Mutations in a nanobody designed against a Bacteroidota DUF721 domain-containing protein

The nanobody covers the end of a helix and the following loop on its target, a DUF721 domain-containing protein from Bacteroidota. This surface combines a small hydrophobic patch with charged side chains and exposed backbone. Every structure, contact and outcome described here is computationally predicted rather than measured.

Target sequence: MKSLEELFGDYAQKPELDGKLKETRIRQAWASIAGEYIDKYTTYLRLRDDSLLVEINDSTLRHELFLHKEEVLEKVNAFLGEQLVNHIQIR

Starting nanobody: DVQLVESGGGVVQPGGSLRLSCVASGYTSSITLIGWYRQAPGKEREKVAHILLNGDITYADSAKGRFTISRDESKNTVYLQMNSLRPEDTAAYYCRAYSFVSVEFYWGQGTLVTVSS

This is the structural model for those sequences.
């Protein structure tokens, strides 16, 4: 099985597809990036410009994500391999 | 898995320079972020600089203008050039890498930098 780096390399050369592909990559890895419970209660996730928009259907987990948002941002950009996301908006 | 080994630490006078090296081995093709953290006595570990797969670089405010991160992909090595060193730069310096396959951070053992007269 090819690595994720090998699979993703072919898609990164198309800007419009690249944006949708990056959002999909984040969504697929969200449990590993933000934690299983946050993923379970995440009802909306979109990458818009340099902001990751996240809706969480639980006030305690929403607060937990807010407390750790800098660590989560670092993981998102590390997962993407580029400094793409500068903000997380939590609703 | 990824293994990281730092070198280049030592004792230097204020105003001096050091170049730290971090050699990565193992599944290095999975690394999308690599960089440097430091921990001074009695303080929490803090970011110094990192470089992402596409070449994007981020520096902590304390490092800007004095420190330069760079990489040599042919040697799987990342460097931290530290200039104009001050006593407050005294710390253990750690290499840190992120694997997008394991979705985990890996740390080196650290190399000690002491800035004193």
């Amino acid at each position: 099985m090819k690595s994720l780096e090998e699979l993703f390399g072919d898609y990164a050369q198309k800007p419009e597809l690249d944006g949708k592909l990056k959002e999909t990559r984040i969504r697929q890895a969200w449990a590993s990036i933000a934690g299983e419970y946050i993923d379970k209660y995440t009802t909306y996730l979109r990458l818009r410009d340099d902001s990751l928009l996240v809706e969480i259907n639980d006030s305690t987990l929403r607060h937990e994500l807010f407390l750790h948002k800098e660590e989560v941002l670092e993981k998102v950009n590390a997962f993407l391999g580029e400094q793409l996301v500068n903000h997380i908006q939590i609703r | 898995d990824v293994q990281l080994v730092e070198s280049g630490g030592g004792v230097v006078q204020p105003g001096g320079s050091l170049r730290l090296s971090c050699v990565a081995s193992g599944y290095t093709s999975s690394i999308t972020l690599i960089g440097w953290y430091r921990q001074a006595p009695g303080k929490e570990r803090e970011k110094v600089a990192h470089i992402l797969l596409n070449g994007d670089i981020t520096y902590a405010d304390s490092a800007k203008g004095r420190f330069t991160i760079s990489r040599d992909e042919s040697k799987n090595t990342v460097y931290l050039q530290m200039n104009s060193l001050r006593p407050e730069d005294t710390a253990a310096y750690y290499c840190r890498a992120y694997s997008f396959v394991s979705v985990e951070f890996y740390w080196g053992q650290g190399t000690l930098v002491t800035v004193s007269s």

Residues are numbered sequentially along each chain, not by an antibody scheme. On the helix, target Glu74 forms salt bridges with binder Lys47 and Arg96 and a hydrogen bond with binder Tyr37. Target Ala78 and Phe79 lie under CDR1 and CDR3, while CDR2 follows the target loop from Gly81 to Gln83. Each mutant is made from and compared with the baseline, the best design so far.

1. T28V+F105W leaves the calculated standing essentially unchanged. Binder position 28, in CDR1, makes no steady target contact as either threonine or valine. In CDR3, Phe105 rests against target Glu74 and Lys75, and the larger tryptophan also reaches Ala78, without evident benefit. The starting design remains the baseline.

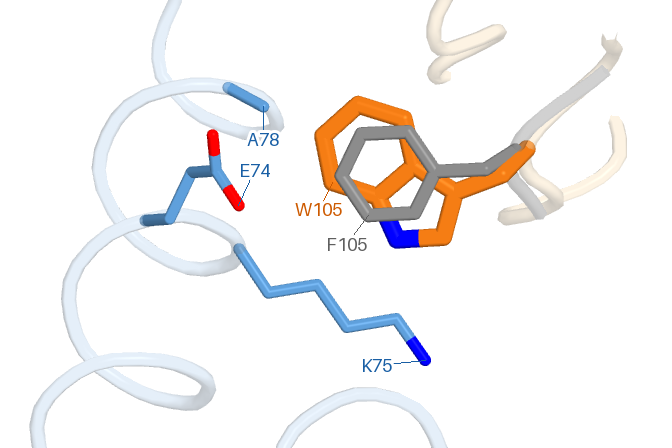
F105W beside target Glu74, Lys75 and Ala78, with the old side chain gray, the new one orange and target residues blue. Throughout, dashed lines are the polar contacts of just the one model drawn; a bond that most other predictions lack is treated as absent in the text.

2. S29N+T32V is disfavored by the calculation. In the baseline CDR1, Ser29 grazes target Glu5 and Thr32 hydrogen-bonds to the backbone of target Ala78. The mutant cannot be placed reliably. Valine lacks the hydroxyl needed for that bond, a plausible cause, although the two mutations are not separated.

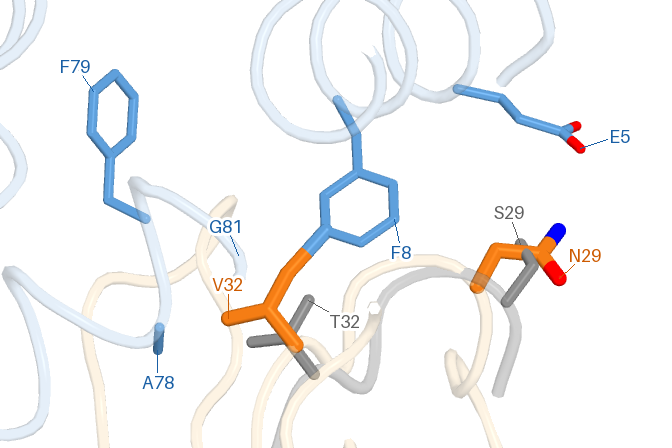
S29N+T32V with target Glu5, Phe8, Ala78, Phe79 and Gly81.

3. F105W alone is neither favored nor disfavored. The indole again keeps the phenylalanine's contacts with target Glu74 and Lys75 and adds Ala78. Extra aromatic surface seems to offer little in this setting, and the baseline stands.

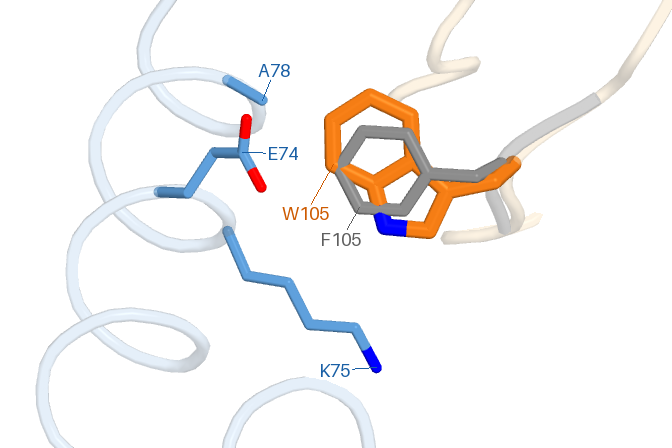
F105W with target Glu74, Lys75 and Ala78.

4. The calculation disfavors T58H+F105E. Binder Thr58 only brushes target Gln83, whereas Phe105 lies against target Glu74 and Lys75. No dependable pose emerges for the mutant. Replacing a ring with a carboxylate beside Glu74 may cost packing and add repulsion, though His58 could also contribute.

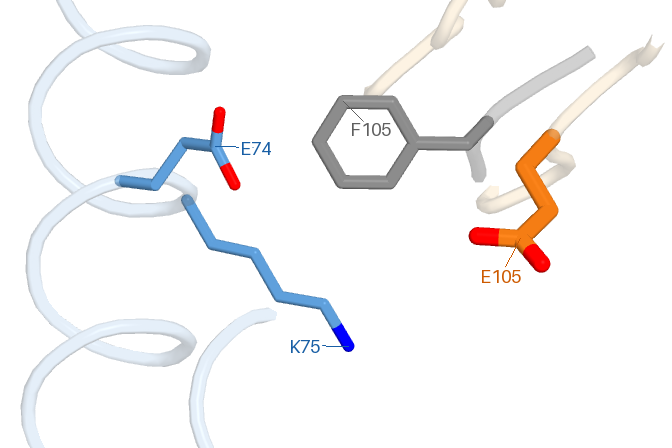
F105E next to target Glu74 and Lys75.

5. L33P is disfavored relative to the baseline. Leu33 of CDR1 covers target Ala78, and with proline the binding geometry becomes uncertain. Proline has less reach, removes a backbone NH and restricts the chain, so it may disturb both this contact and the neighboring binder Thr32.

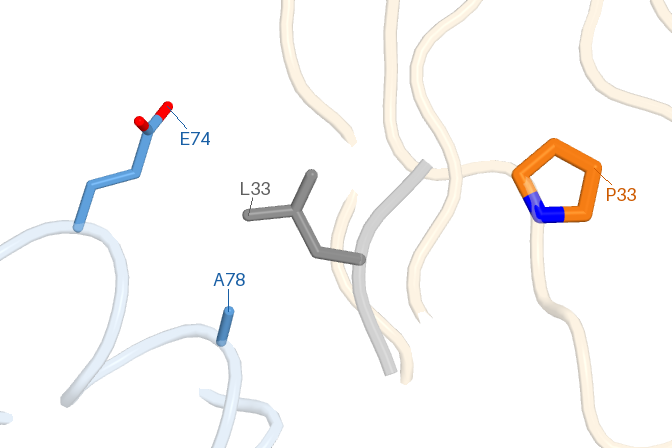
L33P laid onto the baseline pose, with target Glu74 and Ala78.

6. For Y98D+F100R, the calculation favors the baseline. Binder Tyr98 sits on target Ala78 and Phe79, and binder Phe100 meets target Leu4, Phe8 and Phe79. With both rings exchanged for charged groups, no convincing complex is predicted, probably because CDR3 no longer complements this hydrophobic surface.

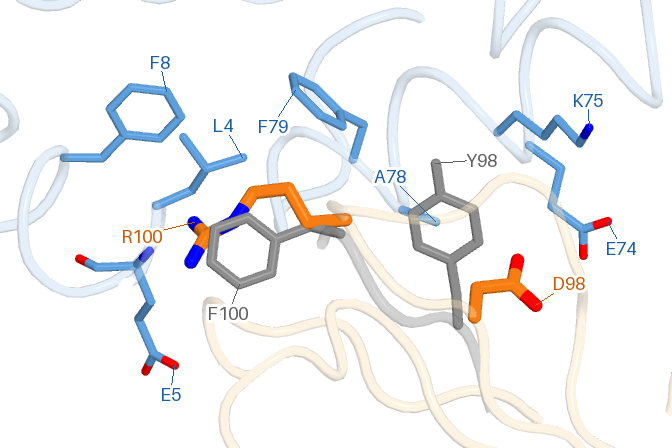
Y98D+F100R overlaid on the baseline pose, near target Leu4, Phe8, Ala78 and Phe79.

7. T28V makes no appreciable difference to the calculation. Neither side chain engages the target consistently, so exchanging a hydroxyl for a methyl group presumably goes unfelt at the interface. The mutation is not retained.

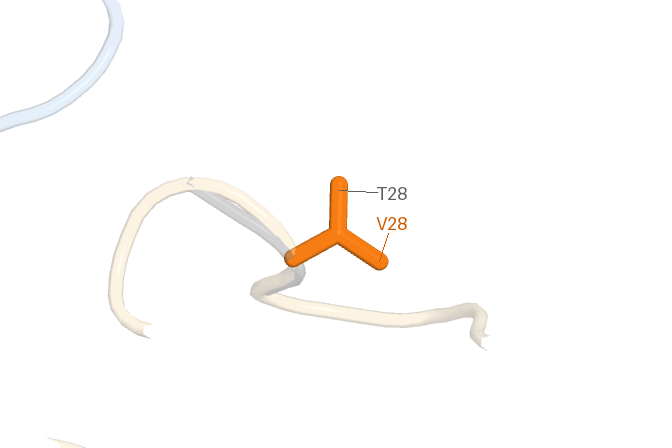
T28V with the old binder laid onto the new pose and no target residue near enough to draw.

8. Y98Q is disfavored by the calculation. The binder's tyrosine covers target Ala78 and Phe79, whereas the glutamine mutant has no well-defined placement. Glutamine can form hydrogen bonds but offers no broad nonpolar face, which suggests that the ring matters. Its loss could also account for mutant 6.

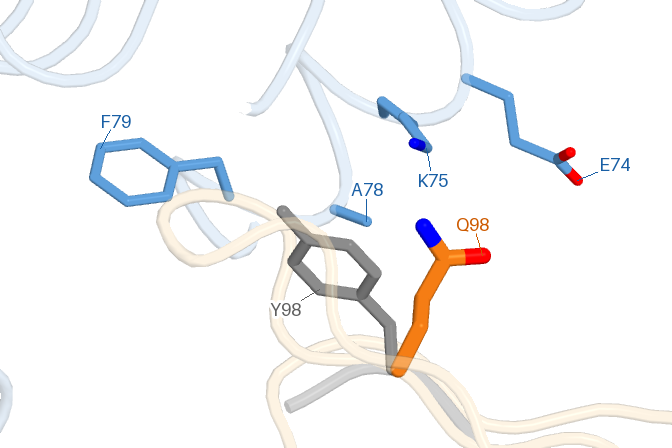
Y98Q laid onto the baseline pose, with target Glu74, Lys75, Ala78 and Phe79.

9. The pair L33F+L52N comes out disfavored. Binder Leu33 contacts target Ala78, and Leu52 of CDR2 lies along target Gly81, Glu82 and Gln83. The mutant's pose is unresolved. Phenylalanine might crowd the helix, or asparagine might cover the loop poorly, and the result cannot distinguish these possibilities.

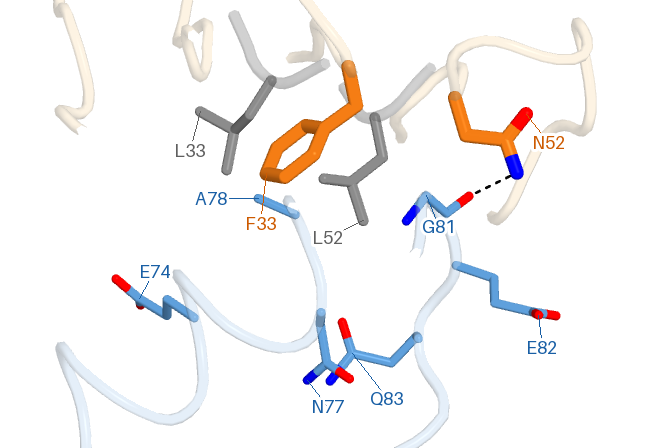
L33F+L52N with target Ala78, Gly81, Glu82 and Gln83.

10. The calculation disfavors L33S+D56V. In the baseline, Leu33 touches target Ala78, while Asp56 leans on target Gln83 and hydrogen-bonds to its backbone. The mutant yields no trustworthy pose. Serine offers little nonpolar surface and the valine side chain cannot hydrogen-bond, so either could be responsible.

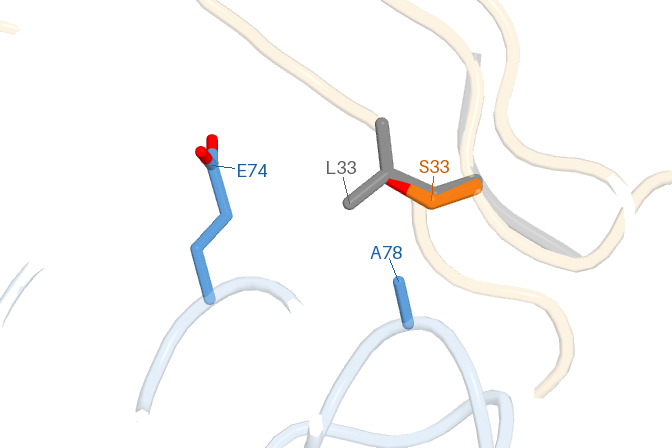
L33S overlaid on the baseline pose, beside target Glu74 and Ala78.

11. F100D+F105W is strongly favored by the calculation and becomes the baseline. Binder Phe100 contacts target Leu4, Phe8 and Phe79; Asp100 keeps only Phe79 of these and forms a salt bridge with target Arg25. The pose shifts, binder Val103 gains target Phe79, and position 105 trades target Lys75 for Ala78 while keeping Glu74. Because F105W alone is neutral, Asp100 and its charge pairing probably drive the gain, although the tryptophan may help in the shifted pose.

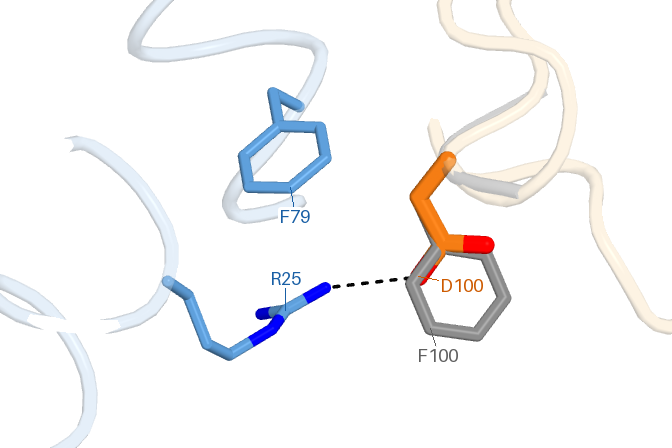
F100D with target Arg25 and Phe79, the old binder laid onto the new pose.

12. D56S+V103I is disfavored against this baseline. Binder Asp56 hydrogen-bonds to the backbone of target Gln83, but the shorter serine makes no lasting contact. Binder Ile103 touches target Ser32 and Phe79 just as valine does. The lost bond is the visible difference, though isoleucine's added bulk may also carry a cost.

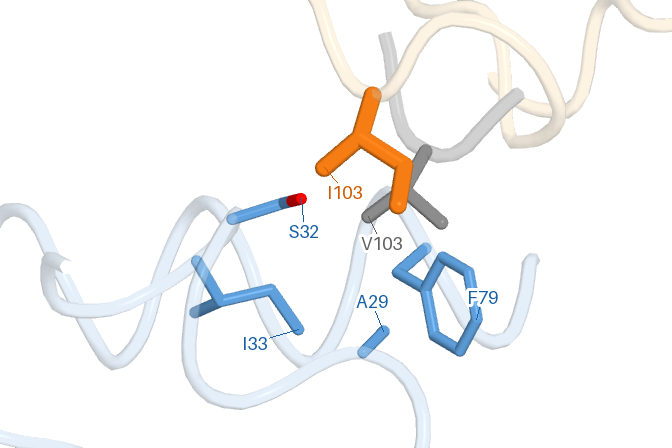
V103I among target Ala29, Ser32, Ile33 and Phe79.

13. The calculation strongly favors L53A, which is carried forward. Leu53 of CDR2 rests on target Tyr11 and Gly81. Alanine sits against target Phe8 and Tyr11 and preserves the main-chain hydrogen bond to Gly81. The pose shifts, and binder Ser29 now meets target Gly9 and hydrogen-bonds with target Asp10, including backbone to backbone. The smaller side chain appears to let the target's N-terminal segment settle against CDR1 and CDR2.

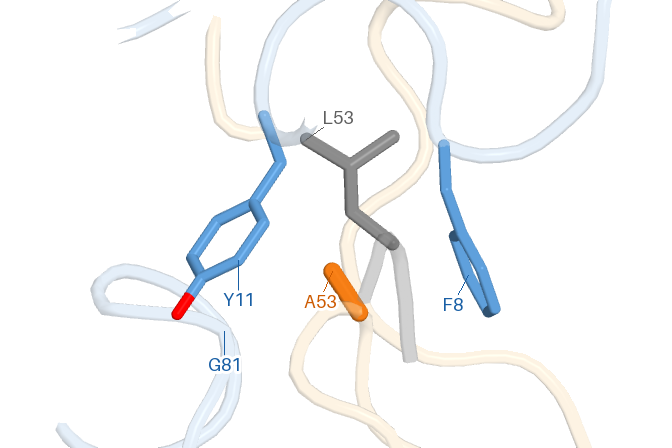
L53A with target Phe8, Tyr11 and Gly81.

14. S30V+V103I is strongly disfavored. Binder Ser30 has only a glancing contact with target Asp10, and valine makes no steady one. Binder Ile103 retains target Ser32 and Phe79. Elsewhere, binder Trp105 loses a contact with target Lys75 present in the current baseline, and binder Asp100 is no longer near the like-charged target Asp10. These changes do not explain so large a drop. V103I is shared with mutant 12, making it suspect, but it is not tested alone.

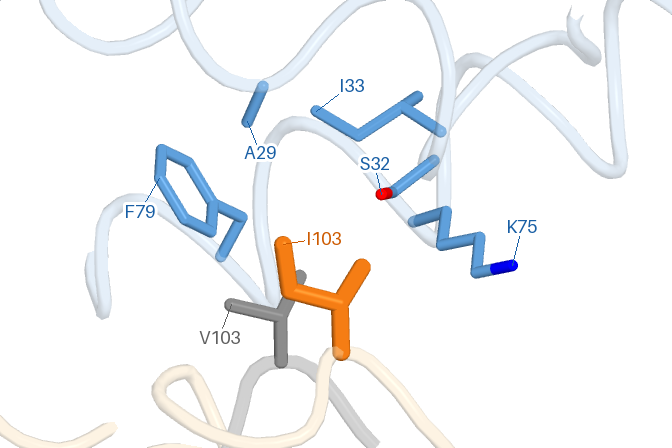
V103I with target Ala29, Ser32, Ile33, Lys75 and Phe79.

15. N54K+Y98F is favored by the calculation, and both mutations enter the baseline. Like asparagine, binder Lys54 contacts target Tyr11 and Glu82 and bonds to Gly81 through its backbone. It adds salt bridges to target Glu16 and Glu82, which may outweigh its proximity to target Lys22. Binder Phe98 keeps the tyrosine's contacts with target Lys75, Ala78 and Phe79, so the hydroxyl seems dispensable. The changes at binder Asp100 and Trp105 seen in mutant 14 recur. The salt bridges are a likely explanation, but neither mutation is isolated.

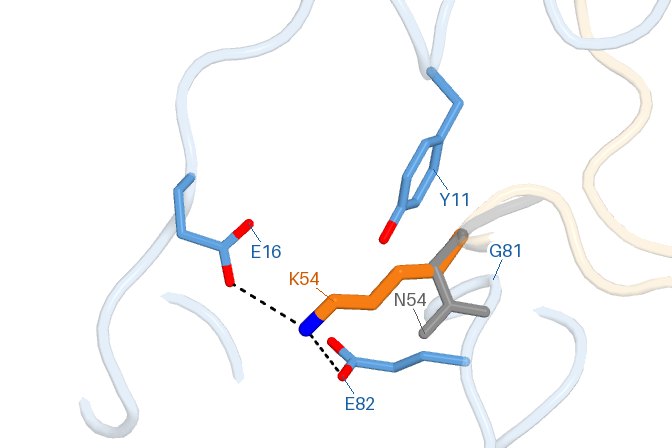
N54K with target Tyr11, Glu16, Gly81 and Glu82.

16. The calculation strongly disfavors T32W+V103Q. Binder Thr32 hydrogen-bonds to the backbone of target Ala78, and binder Val103 lies against target Ser32 and Phe79. The mutant cannot be positioned with confidence. Tryptophan replaces a small hydroxyl-bearing side chain with a bulky ring, and glutamine puts a longer, polar group beside Phe79; either may spoil the fit.

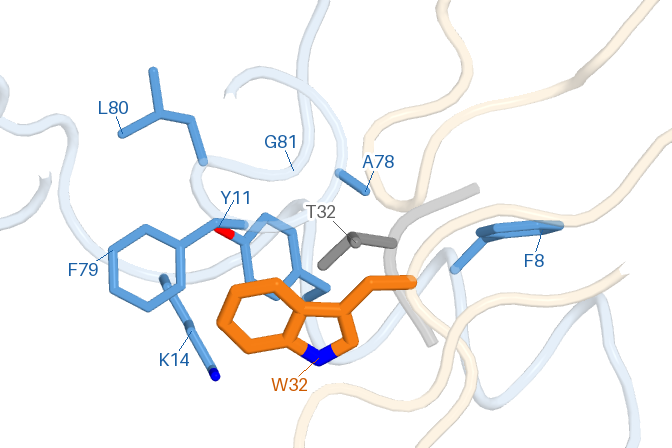
T32W near target Phe8, Tyr11, Lys14, Ala78 and Phe79.

The best design overall is mutant 15, which carries L53A+N54K+Y98F+F100D+F105W. It is strongly favored over the start, and its interface is predicted with confidence.

Final nanobody: DVQLVESGGGVVQPGGSLRLSCVASGYTSSITLIGWYRQAPGKEREKVAHILAKGDITYADSAKGRFTISRDESKNTVYLQMNSLRPEDTAAYYCRAFSDVSVEWYWGQGTLVTVSS

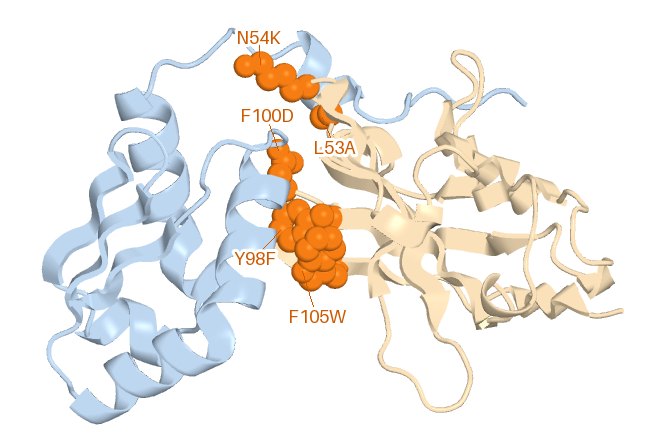
The final complex, with the target pale blue, the binder pale orange and side chains that differ from the start as orange spheres.

Against this target, the predictions favor nonpolar cover over Ala78 and Phe79, supplied by binder Leu33, Val103 and aromatic rings at 98 and 105. Around it they favor complementary charges: binder Lys47 and Arg96 for target Glu74, binder Asp100 for target Arg25 and Lys14, and probably binder Lys54 for target Glu16 and Glu82. Alanine is preferred to leucine at binder position 53, beside target Phe8 and Tyr11. The favored designs also keep hydrogen bonds to the target backbone from binder Thr32, Asp56 and the main chain at 53 and 54.

The predictions argue against proline at binder position 33 and glutamine at 98. On the weaker evidence of paired mutations, they also discourage replacing binder Thr32, Leu52 or Asp56, enlarging Val103, or placing an acidic side chain at 105.